Designing an antibody against a Ralstonia prophage protein

The surface covered by the binder is a largely helical face of a Ralstonia prophage protein, where acidic side chains lie among aromatic and aliphatic ones. The binder is an antibody Fv. All structures and binding outcomes here are computed, with no affinity measurements behind them.

Target sequence: MRLVTMEQWDAFSALMEEIHEAMGKMIPIVQGLAVLAANVDPMDPAQESIPINALRAGAEVKKQAEELMERFEVMARICTGEKRKPGESLMEFIERFGAMDEGEIHGAMARNGVRLVGRRK

Starting binder: VH: EVQLLESGGGLVQPGGSLRLSCAASGFTFDDYHMSWVRQAPGKGLEWVSAITPRTGITYYADSVKGRFTISRDNSKNTLYLQMNSLRAEDTAVYYCVKAQQIFPIFSASAFDSWGRGTTVTVSS VL: QSVLTQPPSVSEAPGQRVTIACSGSSSNIGLSAVSWYQQLPGKAPTLLIYYNDKRPSGVSDRFSGSKSGTSASLAISGLQSEDEADYYCAAWDFSSSVSVFGGGTKVTVL

Here is the predicted structure of the unmutated complex.
Amino acid sequence: MRLVTMEQWDAFSALMEEIHEAMGKMIPIVQGLAVLAANVDPMDPAQESIPINALRAGAEVKKQAEELMERFEVMARICTGEKRKPGESLMEFIERFGAMDEGEIHGAMARNGVRLVGRRK
Amino acid sequence: EVQLLESGGGLVQPGGSLRLSCAASGFTFDDYHMSWVRQAPGKGLEWVSAITPRTGITYYADSVKGRFTISRDNSKNTLYLQMNSLRAEDTAVYYCVKAQQIFPIFSASAFDSWGRGTTVTVSS
Amino acid sequence: QSVLTQPPSVSEAPGQRVTIACSGSSSNIGLSAVSWYQQLPGKAPTLLIYYNDKRPSGVSDRFSGSKSGTSASLAISGLQSEDEADYYCAAWDFSSSVSVFGGGTKVTVL
């Protein structure tokens, strides 16, 4: 039985909040880049840098979101014992946690030999 | 048993203010994002606002941005909605709702517990 | 009006199957799981379906959900008079960072 502290659990929960916020920023940027790229006149020098500048801004937000998602995988393993399944993307793994209710999370922790200490239910 | 009990509704004039409260019990309040959902008389459901449990990130429907403020006090297991600059179209039953999942991923989340609601009437 | 579009009403005879469509976009149903709520007359809504097709404990298997592309569907089989209610779909919209409901569908049992 591995023990997980309330500090570890709180950090894991806060990381989920950060990931969702970062995803919320990333989605409109990606959609906006697709529209912008479709409407750029490649023969207009004034427009030549628009896709590159937009892509750089989007890439920074995407990179930050991806780094948070990789931290999620580590923290999920520590806090619940869950690992990505073969063929499961990191996004699918995160969404699998979002689909679980409290009982399903506790069941996964018990199955993996992990217990949260310092909390009463 | 999850319990959500709203209070603070009433009759108010346009331009007025009200503060709604929701007392929560039967679950670990600190683990769940919470929302307010309203329903005008004879109309459908309209999501109003949500707040995350740990970092306190807030989200608002466009219809209430700048006028309503959601907050929570985890030490009191209480959710709040401060409503300012009220309009006739804010007249509704306001429901306190709890997310089903303990991880605050709104894109996978659902509202599994609803209070009985508190009625706000904005009338001159 | 509603970001998610539902028919305003559907009706069928007892024992039959009714289907309620919920149409959205790539920024909501296309990226978000869908949930469904039943609101009996004079009552608060209750959760009927979560994560597209999962039923909470205590919800009859006569209710089923599905999602394809930017649309979702709720099916009620073996329609009973107790199923007369308003039904709402919901999803998260990533472009505006809000939760959105459909306009609701009144189910009438003939």

The prefixes H: and L: mark the binder's heavy and light chains, and unprefixed residues belong to the target. Numbering runs sequentially along each chain rather than by an antibody convention. Each step alters the template, the best design so far, and is compared with it.

Step 1 is H:Phe103Ile + L:Phe94Trp. In CDR-H3, H:Phe103 lies against Trp9, Phe12, Met16, Phe97 and Ile105; in CDR-L3, L:Phe94 touches Met23 and Ile27. Predicted binding moves sharply upward, and this becomes the template. H:Ile103 keeps the same partners, while L:Trp94 adds His20 and Gly24. The larger ring plausibly covers more of the helix, although neither change is tested alone.

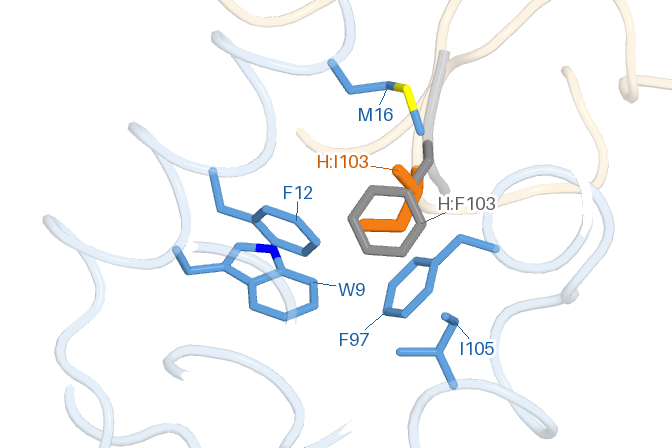
H:Phe103Ile beside Trp9, Phe12, Met16, Phe97 and Ile105, with the old side chain gray, the new one orange and target residues blue. In every panel, a dashed line is a polar contact in that particular model; only those that persist from model to model count as bonds in the text.

Step 2 is H:Gln100Lys + H:Pro104Leu + L:Trp94Ser. The two CDR-H3 residues touch Asp101 and Glu17, respectively, and L:Trp94 spans His20, Met23, Gly24 and Ile27. Modelled binding is severely impaired, so the template stays. H:Lys100 gains a salt bridge to Asp101 and H:Leu104 still meets Glu17, but L:Ser94 only grazes Gly24. Losing the broad aromatic contact probably outweighs the new charge pair.

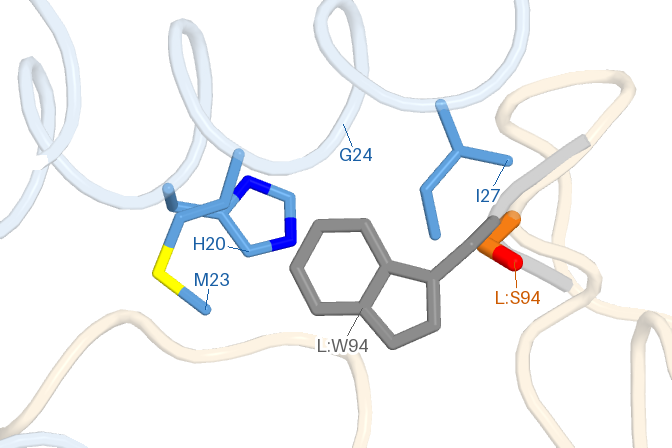
L:Trp94Ser with His20, Met23, Gly24 and Ile27.

Step 3 is H:Tyr32Met + H:Tyr59Ser. H:Tyr32 in CDR-H1 hydrogen-bonds to Glu102, while H:Tyr59 in CDR-H2 brushes His20 and Glu21. The pair weakens predicted binding and is dropped. H:Met32 touches Glu102 without a hydrogen bond, and H:Ser59 has no steady partner. These small losses do not clearly explain the result.

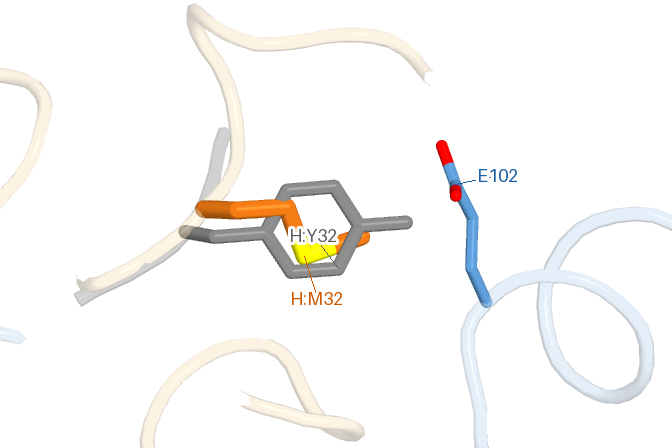
H:Tyr32Met with Glu102.

Step 4 is H:Arg54Lys + H:Ile57Lys, both in CDR-H2. H:Arg54 forms a salt bridge with Asp10 and touches Ser13, Ala14 and Glu17; H:Ile57 rests on Glu17 and Glu21. Computed binding rises, and both lysines enter the template. H:Lys54 keeps the Asp10 bridge, while H:Lys57 reaches Glu18 and pairs with Glu21. Positive charge appears to suit this acidic stretch.

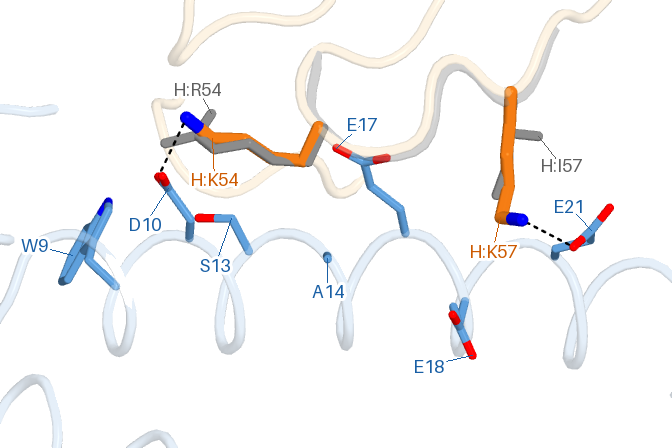
H:Arg54Lys + H:Ile57Lys with Asp10, Ser13, Ala14, Glu17, Glu18 and Glu21.

Step 5 is H:Lys54Tyr + H:Ser107Gly. H:Lys54 holds the Asp10 bridge, and H:Ser107 in CDR-H3 lightly touches His20. Predicted binding is greatly impaired, and the template stands. H:Tyr54 retains Ser13, Ala14 and Glu17 but loses Asp10, while H:Gly107 still skims His20. The missing charge is a likely cause, though glycine may also loosen the loop.

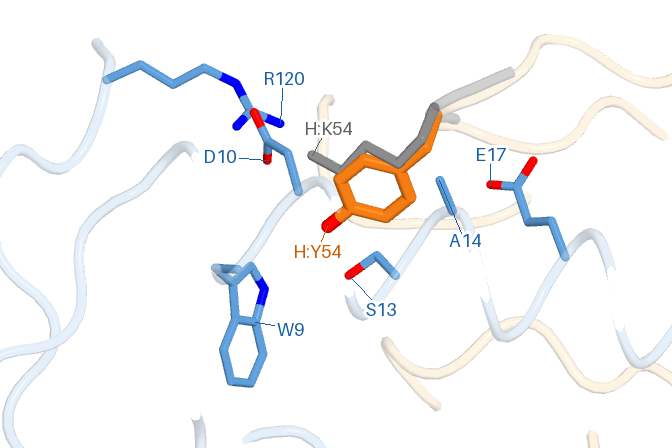
H:Lys54Tyr with Asp10, Ser13, Ala14 and Glu17.

Step 6 is H:Ile103Phe + H:Ala108Tyr + H:Ala110Ser, all in CDR-H3. In this template, H:Ile103 contacts Trp9, Phe12, Met16 and Phe97, H:Ala108 meets Gly98, and H:Ala110 has no steady partner. The changes strengthen predicted binding and are carried forward. H:Phe103 adds Ser13 and Ile105, H:Tyr108 lies against His20, and H:Ser110 stays clear of the target. The restored ring may fill the hydrophobic patch better, which also suggests that tryptophan drove the gain in step 1.

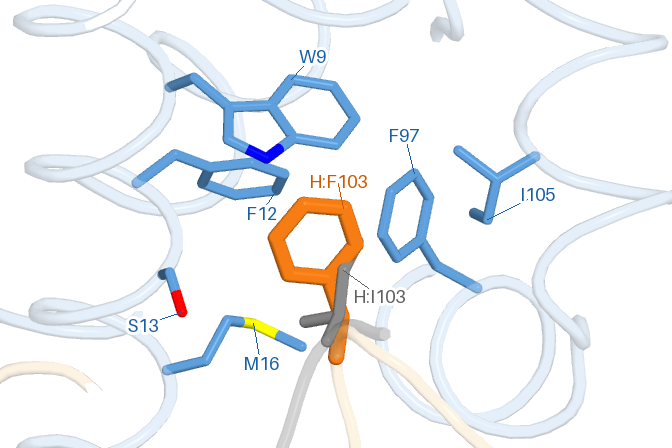
H:Ile103Phe with Trp9, Phe12, Ser13, Met16, Phe97 and Ile105.

Step 7 is H:Lys57Ile + H:Tyr108Ala + L:Val98Ala. H:Lys57 pairs with Glu21, H:Tyr108 touches His20, and L:Val98 in CDR-L3 makes no lasting contact. Modelled binding shows no clear shift, so the template remains. H:Ile57 rests on Glu17 and Glu21, H:Ala108 hardly reaches His20, and L:Ala98 has no partner. H:Tyr59 gains hydrogen bonds to His20 and Glu21, perhaps compensating. Neither the Glu21 bridge nor the ring at H:108 seems essential.

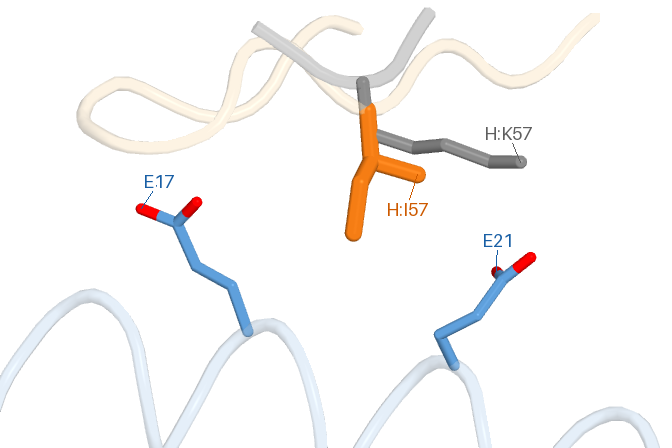
H:Lys57Ile with Glu17 and Glu21.

Step 8 is H:Pro53Arg + H:Phe103His. H:Pro53 in CDR-H2 touches Glu17, and H:Phe103 occupies the hydrophobic patch. Predicted binding is impaired, and the pair is discarded. H:Arg53 bonds to Asp10 and Ser13 but approaches the like-charged Arg119. H:His103 loses Phe12, Phe97 and Ile105, suggesting that a smaller, polar ring fits this greasy site poorly.

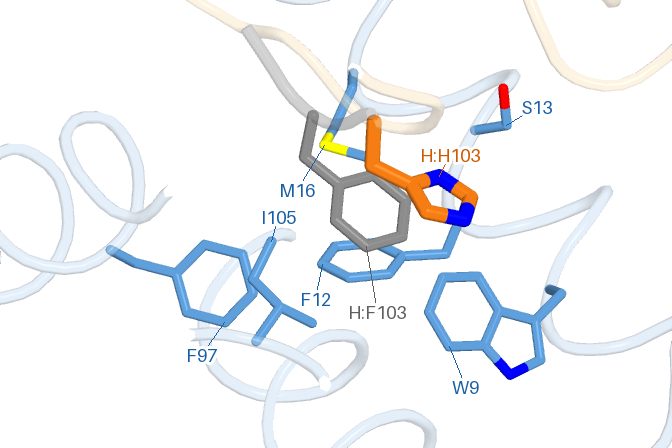
H:Phe103His with Trp9, Phe12, Ser13, Met16, Phe97 and Ile105.

Step 9 is H:Asp31Leu + L:Tyr51Phe. H:Asp31 in CDR-H1 pairs with Arg119 but sits near the like-charged Asp10; L:Tyr51 in CDR-L2 covers Gly98 and Ala99. The changes weaken computed binding and are left behind. L:Phe51 keeps its partners and adds Glu95, whereas H:Leu31 only brushes Trp9, Glu102 and Arg119. The lost salt bridge may be worth more than the relief from repulsion.

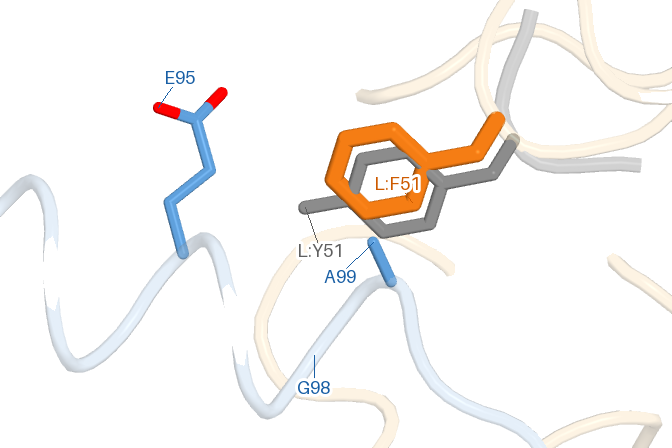
L:Tyr51Phe with Glu95, Gly98 and Ala99.

Step 10 is H:Gln101Pro + H:Tyr108His. H:Gln101 in CDR-H3 hydrogen-bonds to the backbone of Gly98, Ala99 and Met100, and H:Tyr108 touches His20. Predicted binding moves downward, leaving the template in place. H:His108 keeps its contact and adds a hydrogen bond, but H:Pro101 disengages, and H:Phe103 loses Phe97. Proline cannot donate hydrogen bonds and may also distort the loop.

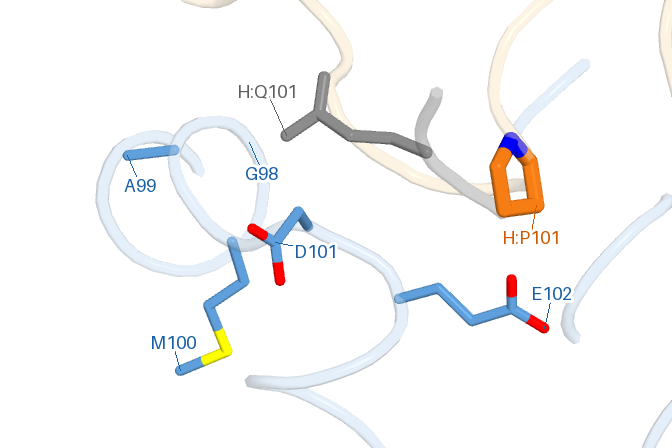
H:Gln101Pro with Gly98, Ala99 and Met100.

Step 11 is H:Asp30Asn + H:Lys54Arg + H:Tyr108Ala. H:Asp30 in CDR-H1 pairs with Arg120, H:Lys54 pairs with Asp10, and H:Tyr108 meets His20. Modelled binding is preserved, and the template is retained. H:Asn30 loses its partner and H:Ala108 scarcely touches His20, but H:Arg54 maintains the Asp10 bridge. Either basic residue apparently serves here, and the Arg120 bridge looks dispensable.

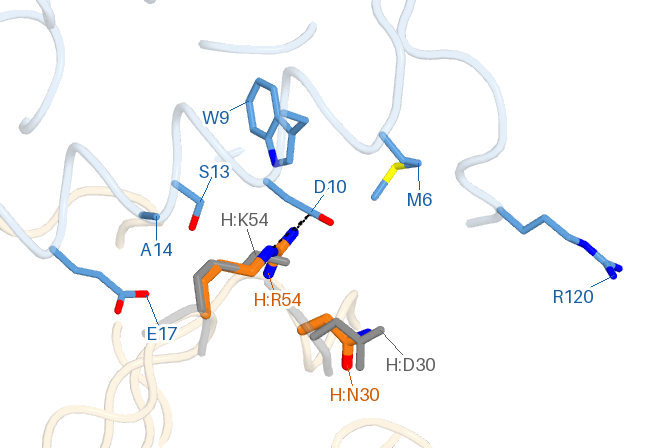
H:Lys54Arg + H:Asp30Asn with Asp10, Ser13, Ala14, Glu17 and Arg120.

Step 12 is H:Tyr32Val + H:Gly56Tyr + L:Ser27Asn. H:Tyr32 bonds to Glu102, H:Gly56 in CDR-H2 grazes Glu17, and L:Ser27 in CDR-L1 grazes Gln31. The changes leave predicted binding about as it is and are not adopted. H:Val32 loses Glu102, H:Tyr56 remains peripheral, and L:Asn27 hydrogen-bonds to Gln31. The two hydrogen bonds may offset each other, or both may matter little.

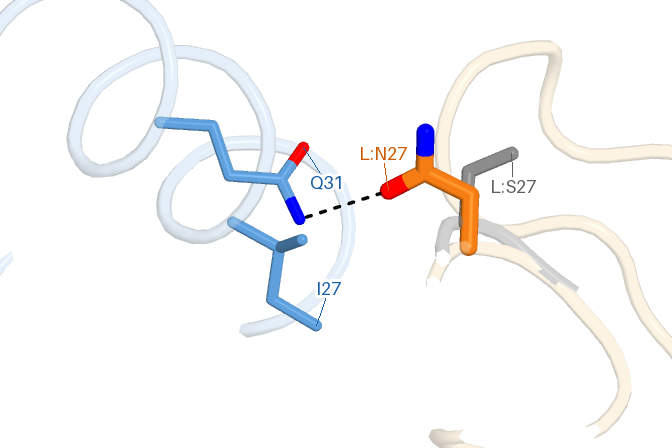
L:Ser27Asn with Ile27 and Gln31.

Step 13 is H:Phe103Val + H:Ile105Thr. H:Phe103 fills the hydrophobic patch, and nearby H:Ile105 contacts Met16 and Ile19. Computed binding falls, so the template is kept. H:Val103 touches only Ser13, and H:Thr105 makes glancing contacts with Met16, Gly98 and Met100. These shorter side chains probably leave too much nonpolar surface uncovered.

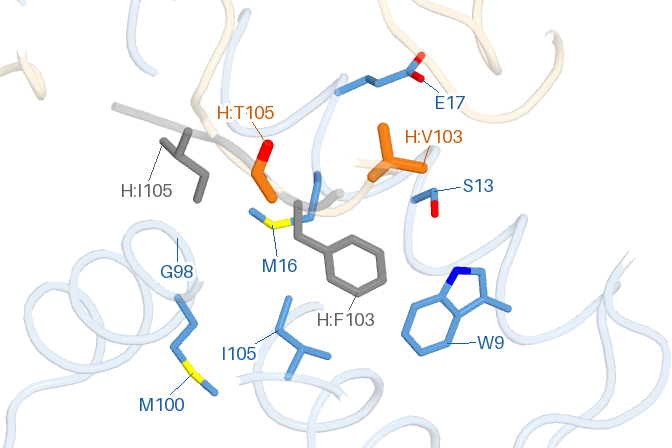
H:Phe103Val + H:Ile105Thr with Trp9, Ser13, Met16, Gly98, Met100 and Ile105.

Step 14 is H:Tyr32Ser + H:Thr52Val. H:Tyr32 hydrogen-bonds to Glu102, and H:Thr52 in CDR-H2 does the same with Glu17. Predicted binding is impaired, and neither change is kept. H:Ser32 has no steady partner; H:Val52 touches Glu17 without bonding, and H:Lys54 loses its backbone hydrogen bond to that residue. Since step 12 tolerates losing H:Tyr32, the threonine hydroxyl is the likelier cause.

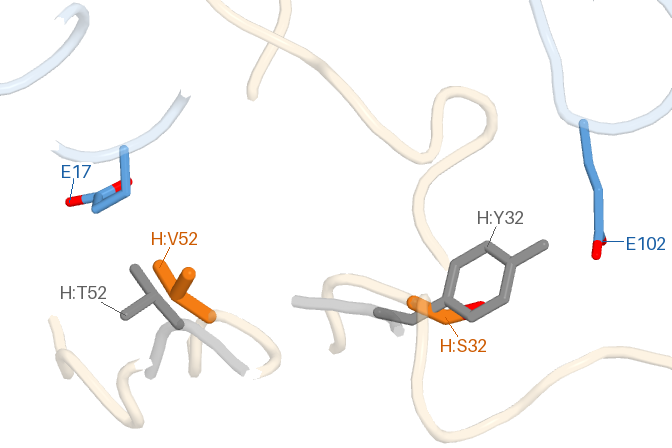
H:Thr52Val + H:Tyr32Ser with Glu17 and Glu102.

Step 15 is H:Phe27Tyr + H:Gln101Arg. H:Phe27 in CDR-H1 has no stable target contact, while H:Gln101 bonds to the backbone from Gly98 to Met100. The pair leaves modelled binding much the same, and the template holds. H:Tyr27 stays out of the interface. H:Arg101 keeps a hydrogen bond to the Ala99 backbone and lies along Met100 and Asp101, so another long donor seems acceptable.

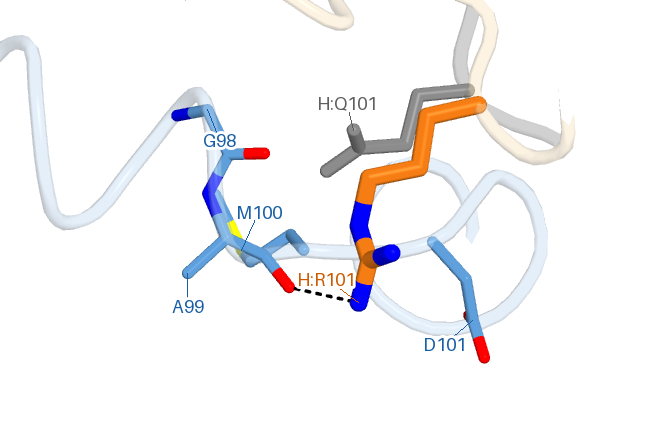
H:Gln101Arg with Gly98, Ala99, Met100 and Asp101.

Step 16 is H:Tyr108Gly + L:Leu31Gly. H:Tyr108 touches His20, and L:Leu31 in CDR-L1 rests on Ile27. Predicted binding moves downward, and the changes are set aside. H:Gly108 only skims Gly98, L:Gly31 loses contact, and H:Phe106 leaves Met23 and Glu95. Because alanine is tolerated at H:108, glycine's flexibility or the lost leucine contact offers a better explanation than the missing ring.

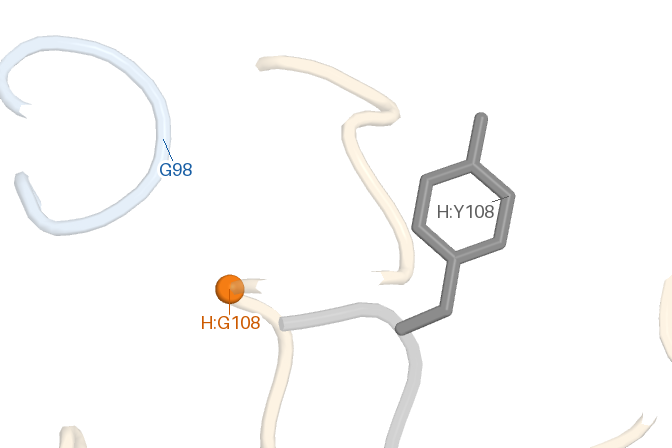
H:Tyr108Gly near Gly98, with the old binder laid onto the new pose.

The best design is the template from step 6, which differs from the start by H:Arg54Lys + H:Ile57Lys + H:Ala108Tyr + H:Ala110Ser + L:Phe94Trp. Its predicted binding is far better than that of the starting binder, and its interface is modelled with confidence.

Final binder: VH: EVQLLESGGGLVQPGGSLRLSCAASGFTFDDYHMSWVRQAPGKGLEWVSAITPKTGKTYYADSVKGRFTISRDNSKNTLYLQMNSLRAEDTAVYYCVKAQQIFPIFSYSSFDSWGRGTTVTVSS VL: QSVLTQPPSVSEAPGQRVTIACSGSSSNIGLSAVSWYQQLPGKAPTLLIYYNDKRPSGVSDRFSGSKSGTSASLAISGLQSEDEADYYCAAWDWSSSVSVFGGGTKVTVL

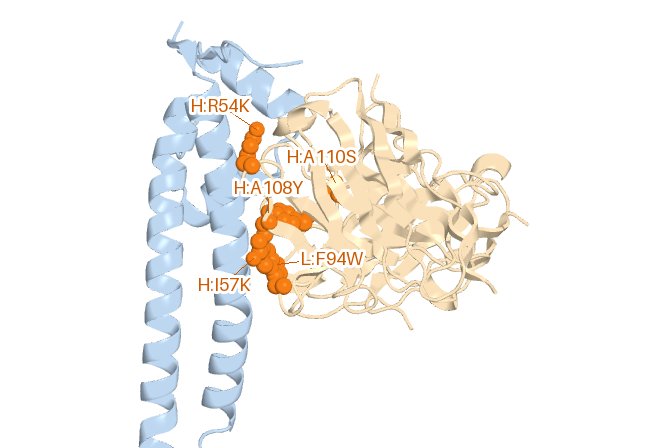
The whole final complex, with the target pale blue, the binder pale orange and side chains that differ from the start as orange spheres.

The predictions favor two hydrophobic anchors: phenylalanine at H:103 against Trp9, Phe12, Met16, Phe97 and Ile105, supported by isoleucine at H:105, and tryptophan at L:94 across His20, Met23, Gly24 and Ile27. Around them, they favor lysine or arginine at H:54 for Asp10, threonine at H:52 for Glu17, aspartate at H:31 for Arg119, and a long hydrogen-bond donor at H:101 for the backbone around Ala99. Positions H:30, H:57 and H:108 appear more forgiving.

Every step combines changes, so these assignments remain inferences. The predictions argue against small or polar residues at the anchors, removing the charge at H:54, proline at H:101, and glycine substitutions in the contact loops. An extra salt bridge elsewhere does not appear to repay the loss of a well-packed aromatic ring.